# Nanobody variants against a Paracoccus RelE/ParE family toxin

The target is a type II toxin-antitoxin system RelE/ParE family toxin from Paracoccus.

Target sequence: MGHILSEPAEEDYLQLYIEGVALFGRRQAEAYLDRLDRVLDLIGDNPLLGAVRGHLPGAPRSHLAGSHVILWDVAPDGTAFILRIRHQREDWQG

Starting nanobody, numbered sequentially along the chain: QVQLVETGGGLVQPGGSLRLSCTASGFTSSSYLLTWYRQAPGKQRELVAVIRRRREVTNYTDSVRGRFTISRDNTKNMVYLQMNSLKPEDTAVYYCNVVGSDSWGQGTQVTVSS

Modelled complex:
């Protein structure tokens, strides 16, 4: 059990770090990543956690991590397959 | 305690190439990311490139995208930065780092000059 990041989620993760360093500096970006990593571990340990997003293709699960939403599927072996890590502000105008 | 040793810097002409190497020892299991930063004279240290420690997934700041390539060797705890199409603006001391580490190496100087 555990979690695996998809290629798009890996790109989201790295982009989050690069943007965080640019906006808030290295120390703040690293603290934010540490929190994100803890949430990813929690999801990997509890893959049925979170809300099912039935309106999205594939009905993925979701959970907040700071200002971001983590989306994932549960693989047949119970692994949390992380689909995306997206910033919440994308929904703020909605 | 993480110890970092950067090598491979030097003086090159614009358009040239260099390959930087970094040995990281004192490794902990808590970090997912390996990075290259650089610091030009009178400027703050800035991020250049990042690679996942356990997978070869990479990303770059816009100023180097398409010209620089970060890579690593899992068996030797080595991180590399291949720098192509170098510009005078790339002149800096280059540092590798492990995300979460407060320790820095001495860096390696890259000078791009006519």
């Amino acid at each position: 059990m555990g979690h695996i990041l998809s290629e798009p989620a890996e790109e989201d993760y790295l982009q989050l770090y690069i943007e965080g360093v640019a906006l808030f500096g290295r120390r703040q970006a690293e603290a934010y990543l540490d929190r994100l990593d803890r949430v990813l571990d929690l999801i990997g340990d509890n893959p049925l956690l979170g809300a099912v997003r039935g309106h999205l293709p594939g009905a993925p699960r979701s959970h907040l991590a700071g200002s971001h939403v983590i989306l994932w599927d549960v693989a047949p072996d119970g692994t949390a397959f992380i689909l995306r890590i997206r910033h919440q502000r994308e929904d703020w105008q909605g | 305690q993480v110890q970092l040793v950067e090598t491979g810097g030097g003086l090159v002409q614009p358009g040239g190439s260099l390959r930087l190497s970094c040995t990281a020892s004192g490794f902990t299991s808590s970090s997912y990311l390996l990075t290259w930063y650089r610091q030009a004279p009178g400027k703050q240290r800035e991020l250049v490139a990042v690679i996942r420690r356990r997978r070869e997934v990479t990303n770059y700041t816009d100023s180097v995208r398409g010209r620089f390539t970060i890579s690593r060797d899992n068996t030797k705890n080595m991180v590399y930065l291949q720098m192509n199409s170098l510009k005078p603006e790339d002149t800096a001391v280059y540092y590798c780092n492990v995300v979460g580490s407060d320790s820095w190496g001495q860096g390696t100087q890259v000078t791009v000059s006519s």

All structures and binding outcomes here come from computation rather than experiment.

## Positions across the three binding loops

The V50A/R52Y variant shows neither gain nor loss in predicted binding. Both mutations lie in the binder's CDR2, where one trims a hydrophobic side chain and the other trades a positive charge for an aromatic ring. Neither the starting design nor the variant is placed reliably on the target, so there are no contacts to compare. The starting design remains the incumbent, the best design so far.

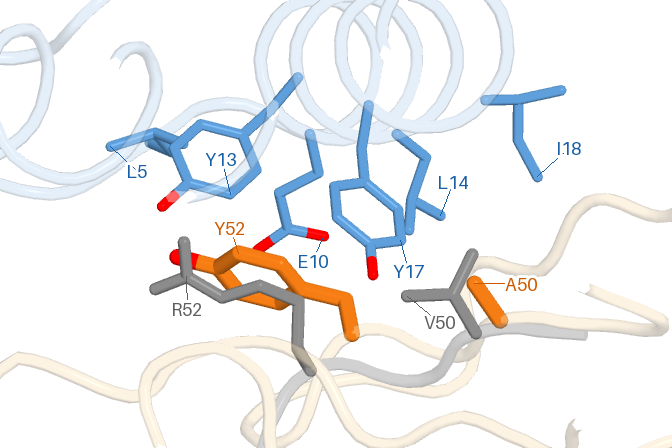
Binder mutations R52Y and V50A with target E10, Y13, L14, Y17 and I18; in close-ups, old side chains are gray, new ones orange and target residues blue. Each close-up shows one of several predicted models, with close polar atoms joined by dashes; only those that persist from model to model count as bonds in the text.

Per the model, V99I with S101G probably does not alter affinity for the target. The pair adds a carbon to one CDR3 side chain and removes another side chain altogether. The binding mode stays uncertain, and neither mutation is kept.

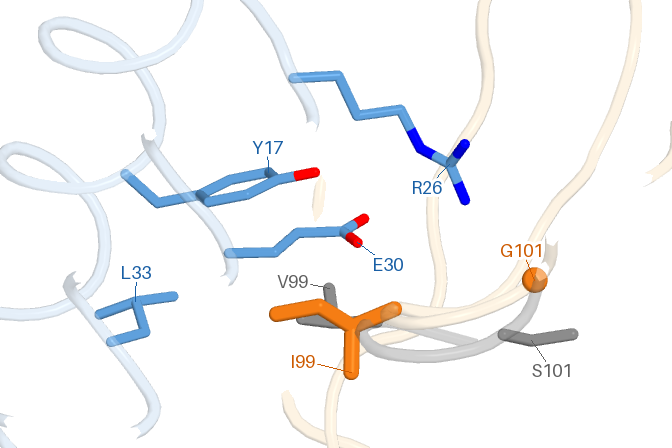
Binder mutations V99I and S101G with target Y17, R26, E30 and L33.

Grafting L33D and G100A onto the incumbent loosens its predicted grip. A negative charge replaces a leucine in CDR1, and a methyl group restricts the flexible glycine in CDR3. With no dependable placement before or after, contacts cannot explain the loss.

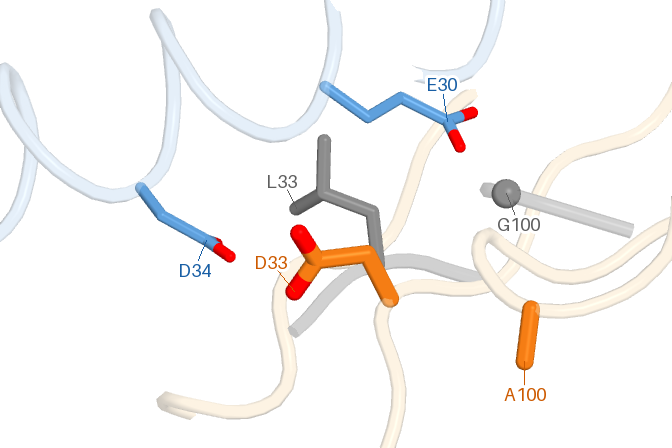
Binder mutations L33D and G100A with target E30 and D34, the old binder laid onto the new pose.

With L33F and R55M, modelled binding drops. Binder position 33 stays hydrophobic but grows bulkier, while CDR2 loses a positive charge. The complex is again unresolved, and the loss cannot be assigned to either mutation.

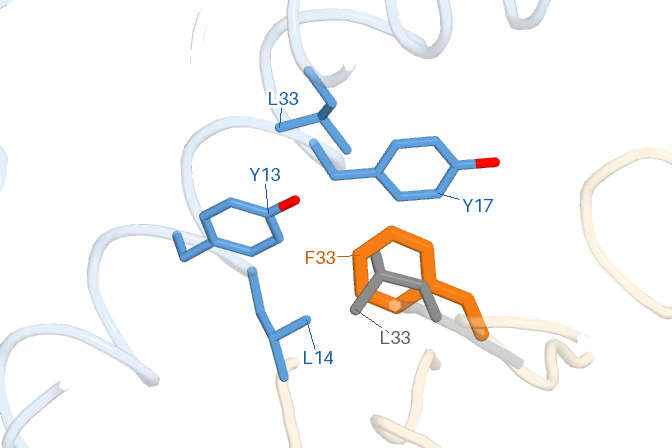
Binder mutation L33F with target Y13, L14, Y17 and L33.

In the predictions, L33Q with V50I appears to compromise binding. The pair puts a polar amide in CDR1 and a slightly larger hydrophobic group in CDR2, and yields no trustworthy geometry. Acidic, aromatic and polar replacements of binder L33 have all accompanied losses. This suggests that leucine suits the site, although each replacement comes with a second mutation.

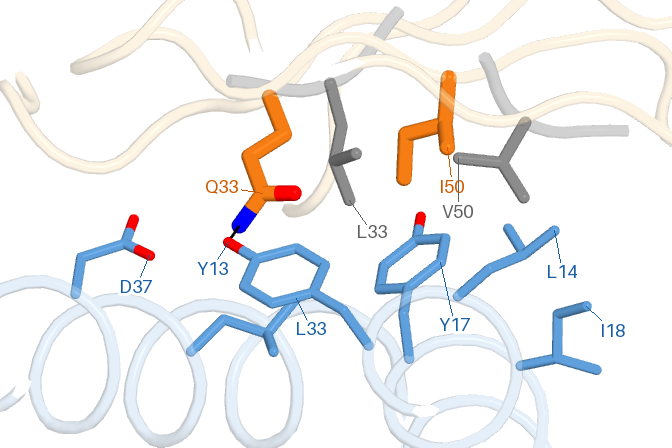
Binder mutations L33Q and V50I with target Y13, L14, Y17, I18, L33 and D37.

## CDR2, CDR3 and the target helices

Our calculations indicate that N59M with G100F favors complex formation, and the variant becomes the incumbent. The nanobody now takes up a well-defined position. In CDR2, M59 lies along a helical face formed by target E11, L14, Q15 and I18. In CDR3, F100 rests against target E30, L33 and D34 and makes a backbone hydrogen bond to E30.

Both mutations add nonpolar surface, which can cover exposed hydrophobic residues and the carbon stems of polar ones. Anchoring two loops in this way may be what settles the complex, but the two contributions are not separated.

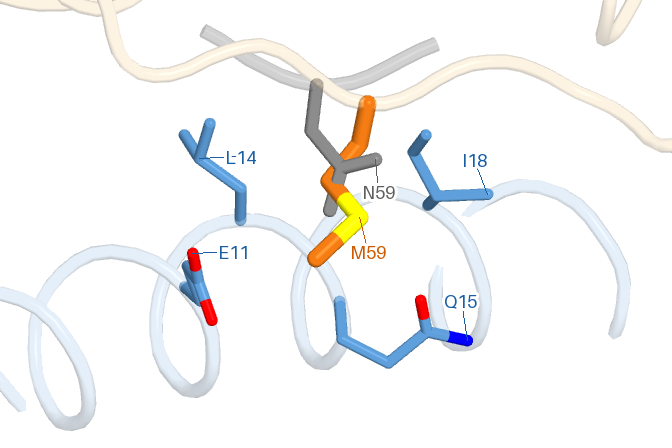
Binder mutation N59M with target E11, L14, Q15 and I18.

The R54T/V99I variant is predicted to bind far better and takes over as the incumbent. Binder position 54 has no persistent target contact as either arginine or threonine, and I99 meets target Y17 and E30 just as valine does. The contacts change elsewhere. Binder Y32 gains hydrogen bonds to target Y13 and D37 and settles against Y13. Binder L33 leaves target Y13, binder R52 leaves target L14, and binder Y37 loses its hydrogen bond to target Y17.

A fuller fit from isoleucine or a shift in CDR2 could contribute, but the local contacts do not explain so large a gain. V99I is also part of an earlier neutral pair, so its value may depend on the surrounding sequence.

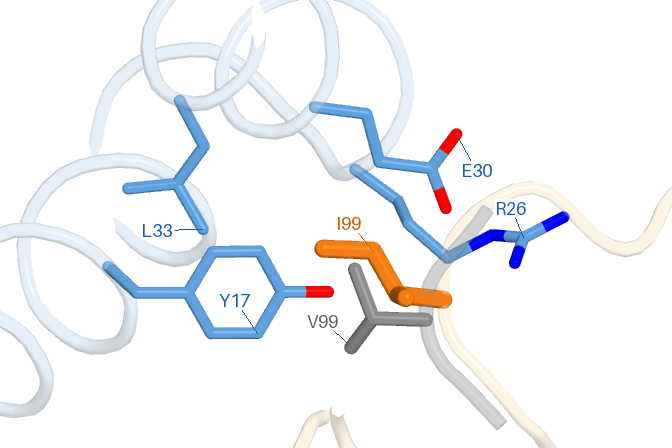
Binder mutation V99I with target Y17, R26, E30 and L33.

## Aromatic side chains in CDR1 and CDR3

Per the model, Y32R with L33M probably lowers affinity, so the incumbent stands. Binder Y32 lies against target Y13 and hydrogen bonds to Y13 and D37, whereas R32 makes only a salt bridge with D37. Binder M33 keeps the leucine's contacts with target L14 and Y17 and adds Y13. Binder Y37, R52 and W104 also gain contacts, with target Y17, L14 and R26 respectively.

These additions do not translate into better predicted binding. The lost contact between position 32 and target Y13 may matter, as may the exchange of a branched leucine for a more flexible methionine.

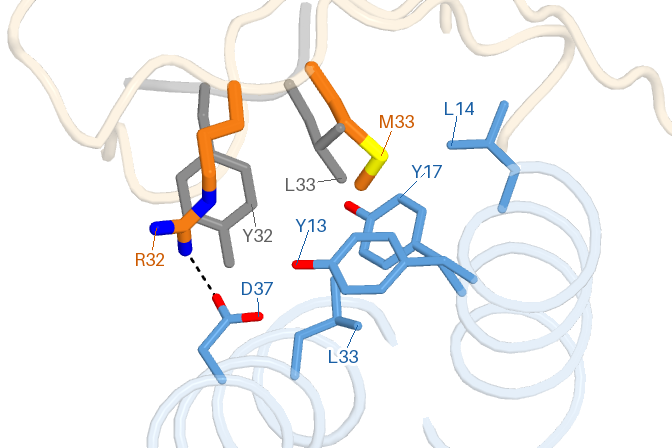
Binder mutations L33M and Y32R with target Y13, L14, Y17, L33 and D37.

Grafting F100L and S101A onto the incumbent greatly loosens its predicted grip, and both are discarded. In the incumbent, F100 covers target E30 and D34, with backbone hydrogen bonds linking F100 to target E30 and S101 to target R26. The variant no longer has a reliable position on the target. Backbone bonds do not require a particular side chain, so the pair may act by removing the ring's broad surface or by changing the loop shape that presents those bonds.

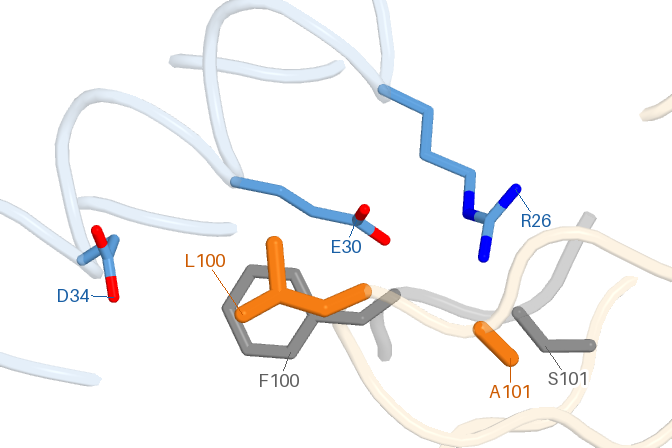
Binder mutations F100L and S101A with target R26, E30 and D34.

With V98W and F100W, modelled binding drops and the incumbent is retained. W98 only grazes target R26, as valine does. W100 reproduces the phenylalanine's contacts with target E30 and D34, including the backbone hydrogen bond. The larger rings reach no new partners, and the unchanged contacts leave the loss unexplained. Crowding within CDR3 is one possibility.

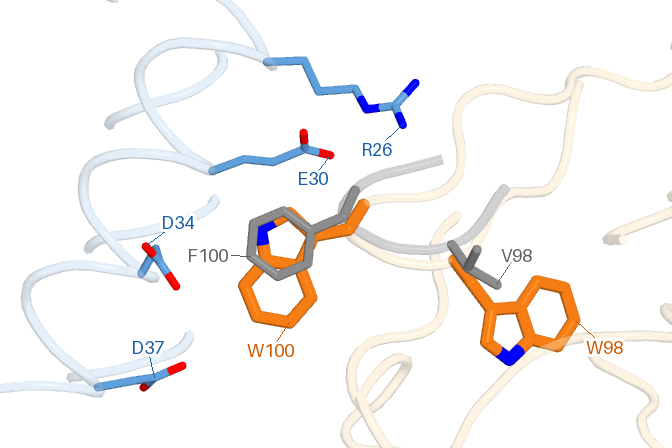
Binder mutations F100W and V98W with target R26, E30, D34 and D37.

## CDR1 and CDR2 around target E10, Y13 and L14

In the predictions, Y32S with V50M appears to compromise binding severely. The incumbent's Y32 engages target Y13 and D37, while its V50 sits against the hydrophobic target residues L14 and I18. The variant cannot be placed with confidence and is dropped. Serine keeps a hydroxyl group but is probably too short to do the tyrosine's work, and methionine may be too long for the space that valine occupies.

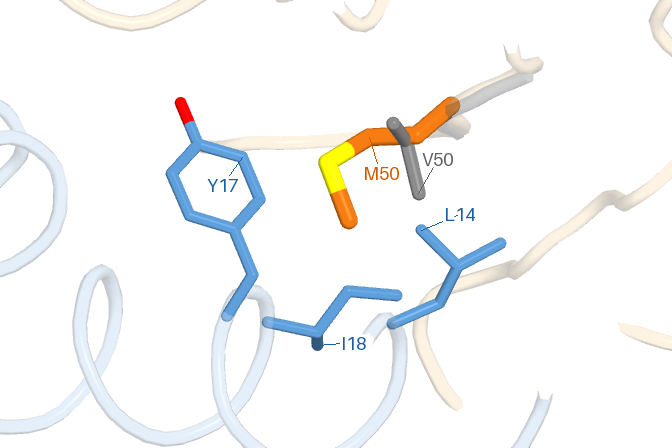
Binder mutation V50M with target L14, Y17 and I18, the variant laid onto the earlier design's pose.

Our calculations indicate that Y32Q, V50F and V57Y together strongly disfavor complex formation. The mutations remove the ring beside target Y13 and add rings at two CDR2 sites, where V50 touches target L14 and I18 and V57 touches target E10 and L14. The binding mode again becomes uncertain, and the incumbent stays. Both large losses involving position 50 enlarge its side chain, which suggests limited room, but both also replace Y32.

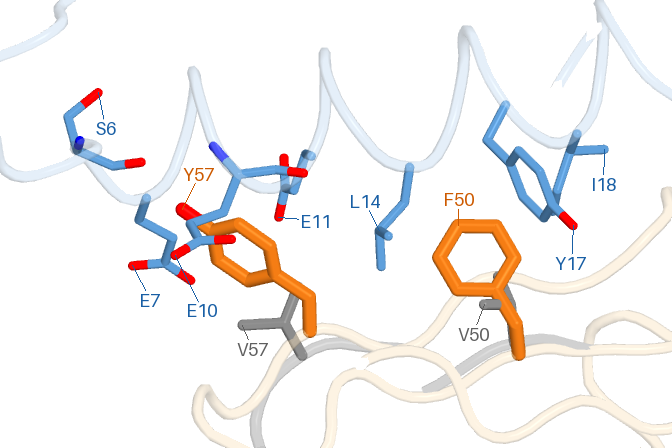
Binder mutations V57Y and V50F with target E7, E10, E11, L14, Y17 and I18, the variant laid onto the earlier design's pose.

The R52S/V57I variant is predicted to bind better and becomes the incumbent. Binder R52 forms a salt bridge with target E10, whereas S52 hydrogen bonds to E10 and touches target L14. I57 keeps the valine's contacts with target E10 and L14 and extends to E7 and E11. A smaller residue at 52 and a slightly longer one at 57 may let CDR2 fit the helix more closely, and the salt bridge seems dispensable here.

CDR1 also shifts. Binder Y32 exchanges its hydrogen bonds to target Y13 and D37 for one to target H3, and it reaches the strand residue L5. Binder L33 regains target Y13, while binder V50 loses target I18.

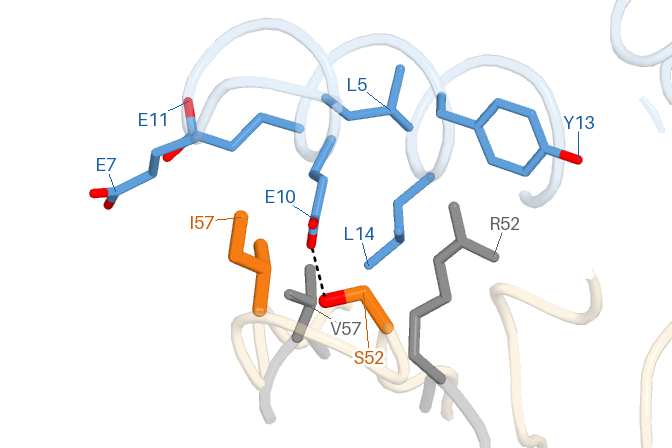
Binder mutations V57I and R52S with target L5, E7, E10, E11, Y13 and L14.

Per the model, Y32R with S52A probably boosts affinity, and both mutations are carried forward. Binder R32 preserves the tyrosine's hydrogen bond to target H3 and its contact with Y13. It gives up target L5 but lies against D37 and forms a salt bridge with it.

A52 loses the serine's hydrogen bond to target E10 and its contact with L14, and simply rests against E10. That glutamate now takes backbone hydrogen bonds from binder R53 and T54. T54 also touches target E7, while binder R55 releases target L5, S6 and E7. The small alanine may help the loop present its backbone to E10.

Y32R accompanies a loss when paired with L33M. Here, with leucine retained and CDR2 altered, the arginine reaches target H3 and Y13 as well as D37, so its usefulness appears to depend on its neighbors.

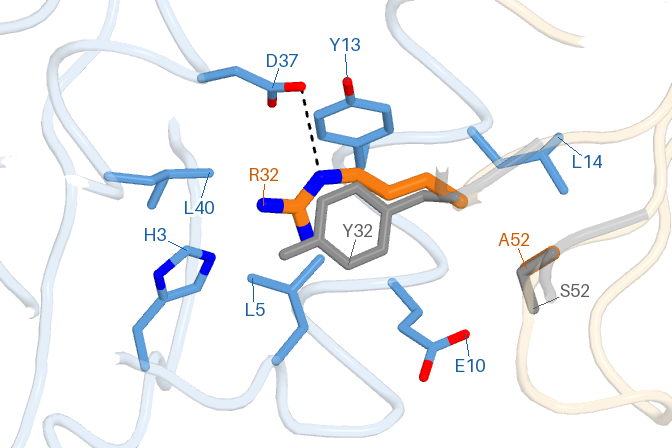
Binder mutations Y32R and S52A with target H3, L5, E10, Y13, L14, D37 and L40.

Grafting R32V and I57N onto the incumbent loosens its predicted grip, and neither is kept. Binder V32 makes no lasting target contact, forfeiting the arginine's interactions with target H3, Y13 and D37. N57 hydrogen bonds to target E10 through both side chain and backbone but loses the isoleucine's contacts with E7 and E11.

The backbone bonds from binder R53 and T54 to target E10 disappear, as does T54's contact with E7. Binder R55 returns to target L5 and S6, and binder V50 to target I18. The new contacts seem insufficient to offset those lost from the two loops.

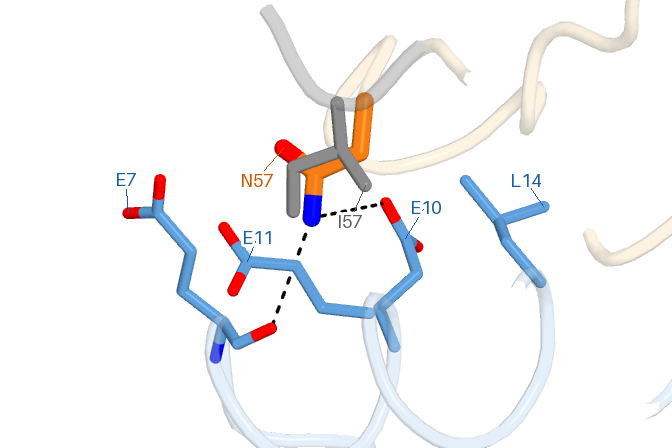
Binder mutation I57N with target E7, E10, E11 and L14.

With L34I, M59N and S101N, modelled binding rises, and the variant replaces the incumbent. Binder position 34 has no stable target contact before or after, and N101 keeps the serine's backbone hydrogen bond to target R26. N59 retains the methionine's contacts with target L14 and I18 and turns a simple contact with Q15 into a hydrogen bond.

Pairing two amides is chemically reasonable, although indirect effects of I34 or N101 could equally account for the gain. Position 59 is now back to its starting residue, so methionine is not required for a well-defined complex in this background.

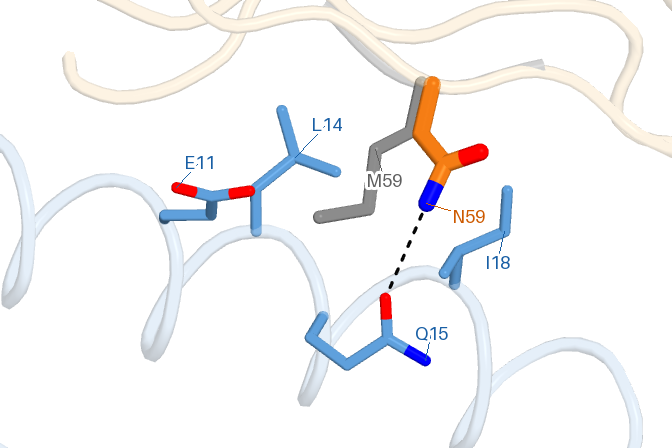
Binder mutation M59N with target E11, L14, Q15 and I18.

## What the target favors

The L34I/M59N/S101N variant is the best design overall. Its interface is predicted with confidence, and its computed binding is far better than that of the start. It differs from the starting nanobody by Y32R, L34I, R52A, R54T, V57I, V99I, G100F and S101N.

Best design: QVQLVETGGGLVQPGGSLRLSCTASGFTSSSRLITWYRQAPGKQRELVAVIARTREITNYTDSVRGRFTISRDNTKNMVYLQMNSLKPEDTAVYYCNVIFNDSWGQGTQVTVSS

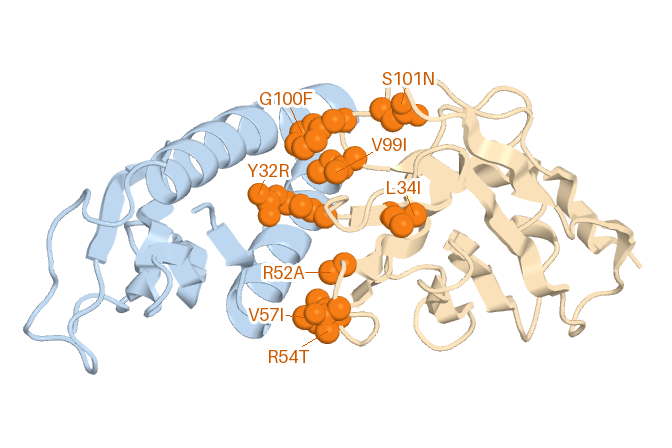
The whole final complex, with the target in pale blue, the binder in pale orange and side chains that differ from the start as orange spheres.

The predictions favor a compact hydrophobic center over target Y13, L14, Y17, I18 and V21, supplied by binder L33, T35, V50 and I99 together with framework L47. Framework Y37 adds a hydrogen bond to target Y17. At binder position 32, they favor a long side chain that both lies against target Y13 and reaches polar partners. Tyrosine can do this, and arginine in the best design spans target H3, L5, Y13 and D37, with a salt bridge to D37.

Along the acidic stretch of target E7, E10 and E11, close fit appears to matter more than positive charge. The favored CDR2 has a small residue at 52, backbone hydrogen bonds from 53 and 54 to target E10, a threonine at 54 whose side chain also bonds to E10, and isoleucine at 57. Asparagine at 59 offers a polar partner for target Q15.

In CDR3, the predictions favor phenylalanine at 100, lying across target E30, L33, D34 and D37. The loop's backbone hydrogen bonds to target E30 from position 100 and to target R26 from positions 98 and 101, while framework Y37 and W104 also rest against R26.

The predictions argue against replacing binder L33, putting serine, glutamine or valine at 32, placing bulky residues at 50, 57 or 98, making 57 a small polar residue, and exchanging F100 for leucine or tryptophan. Every mutation is tested in combination, so these preferences are inferences about the interface as a whole.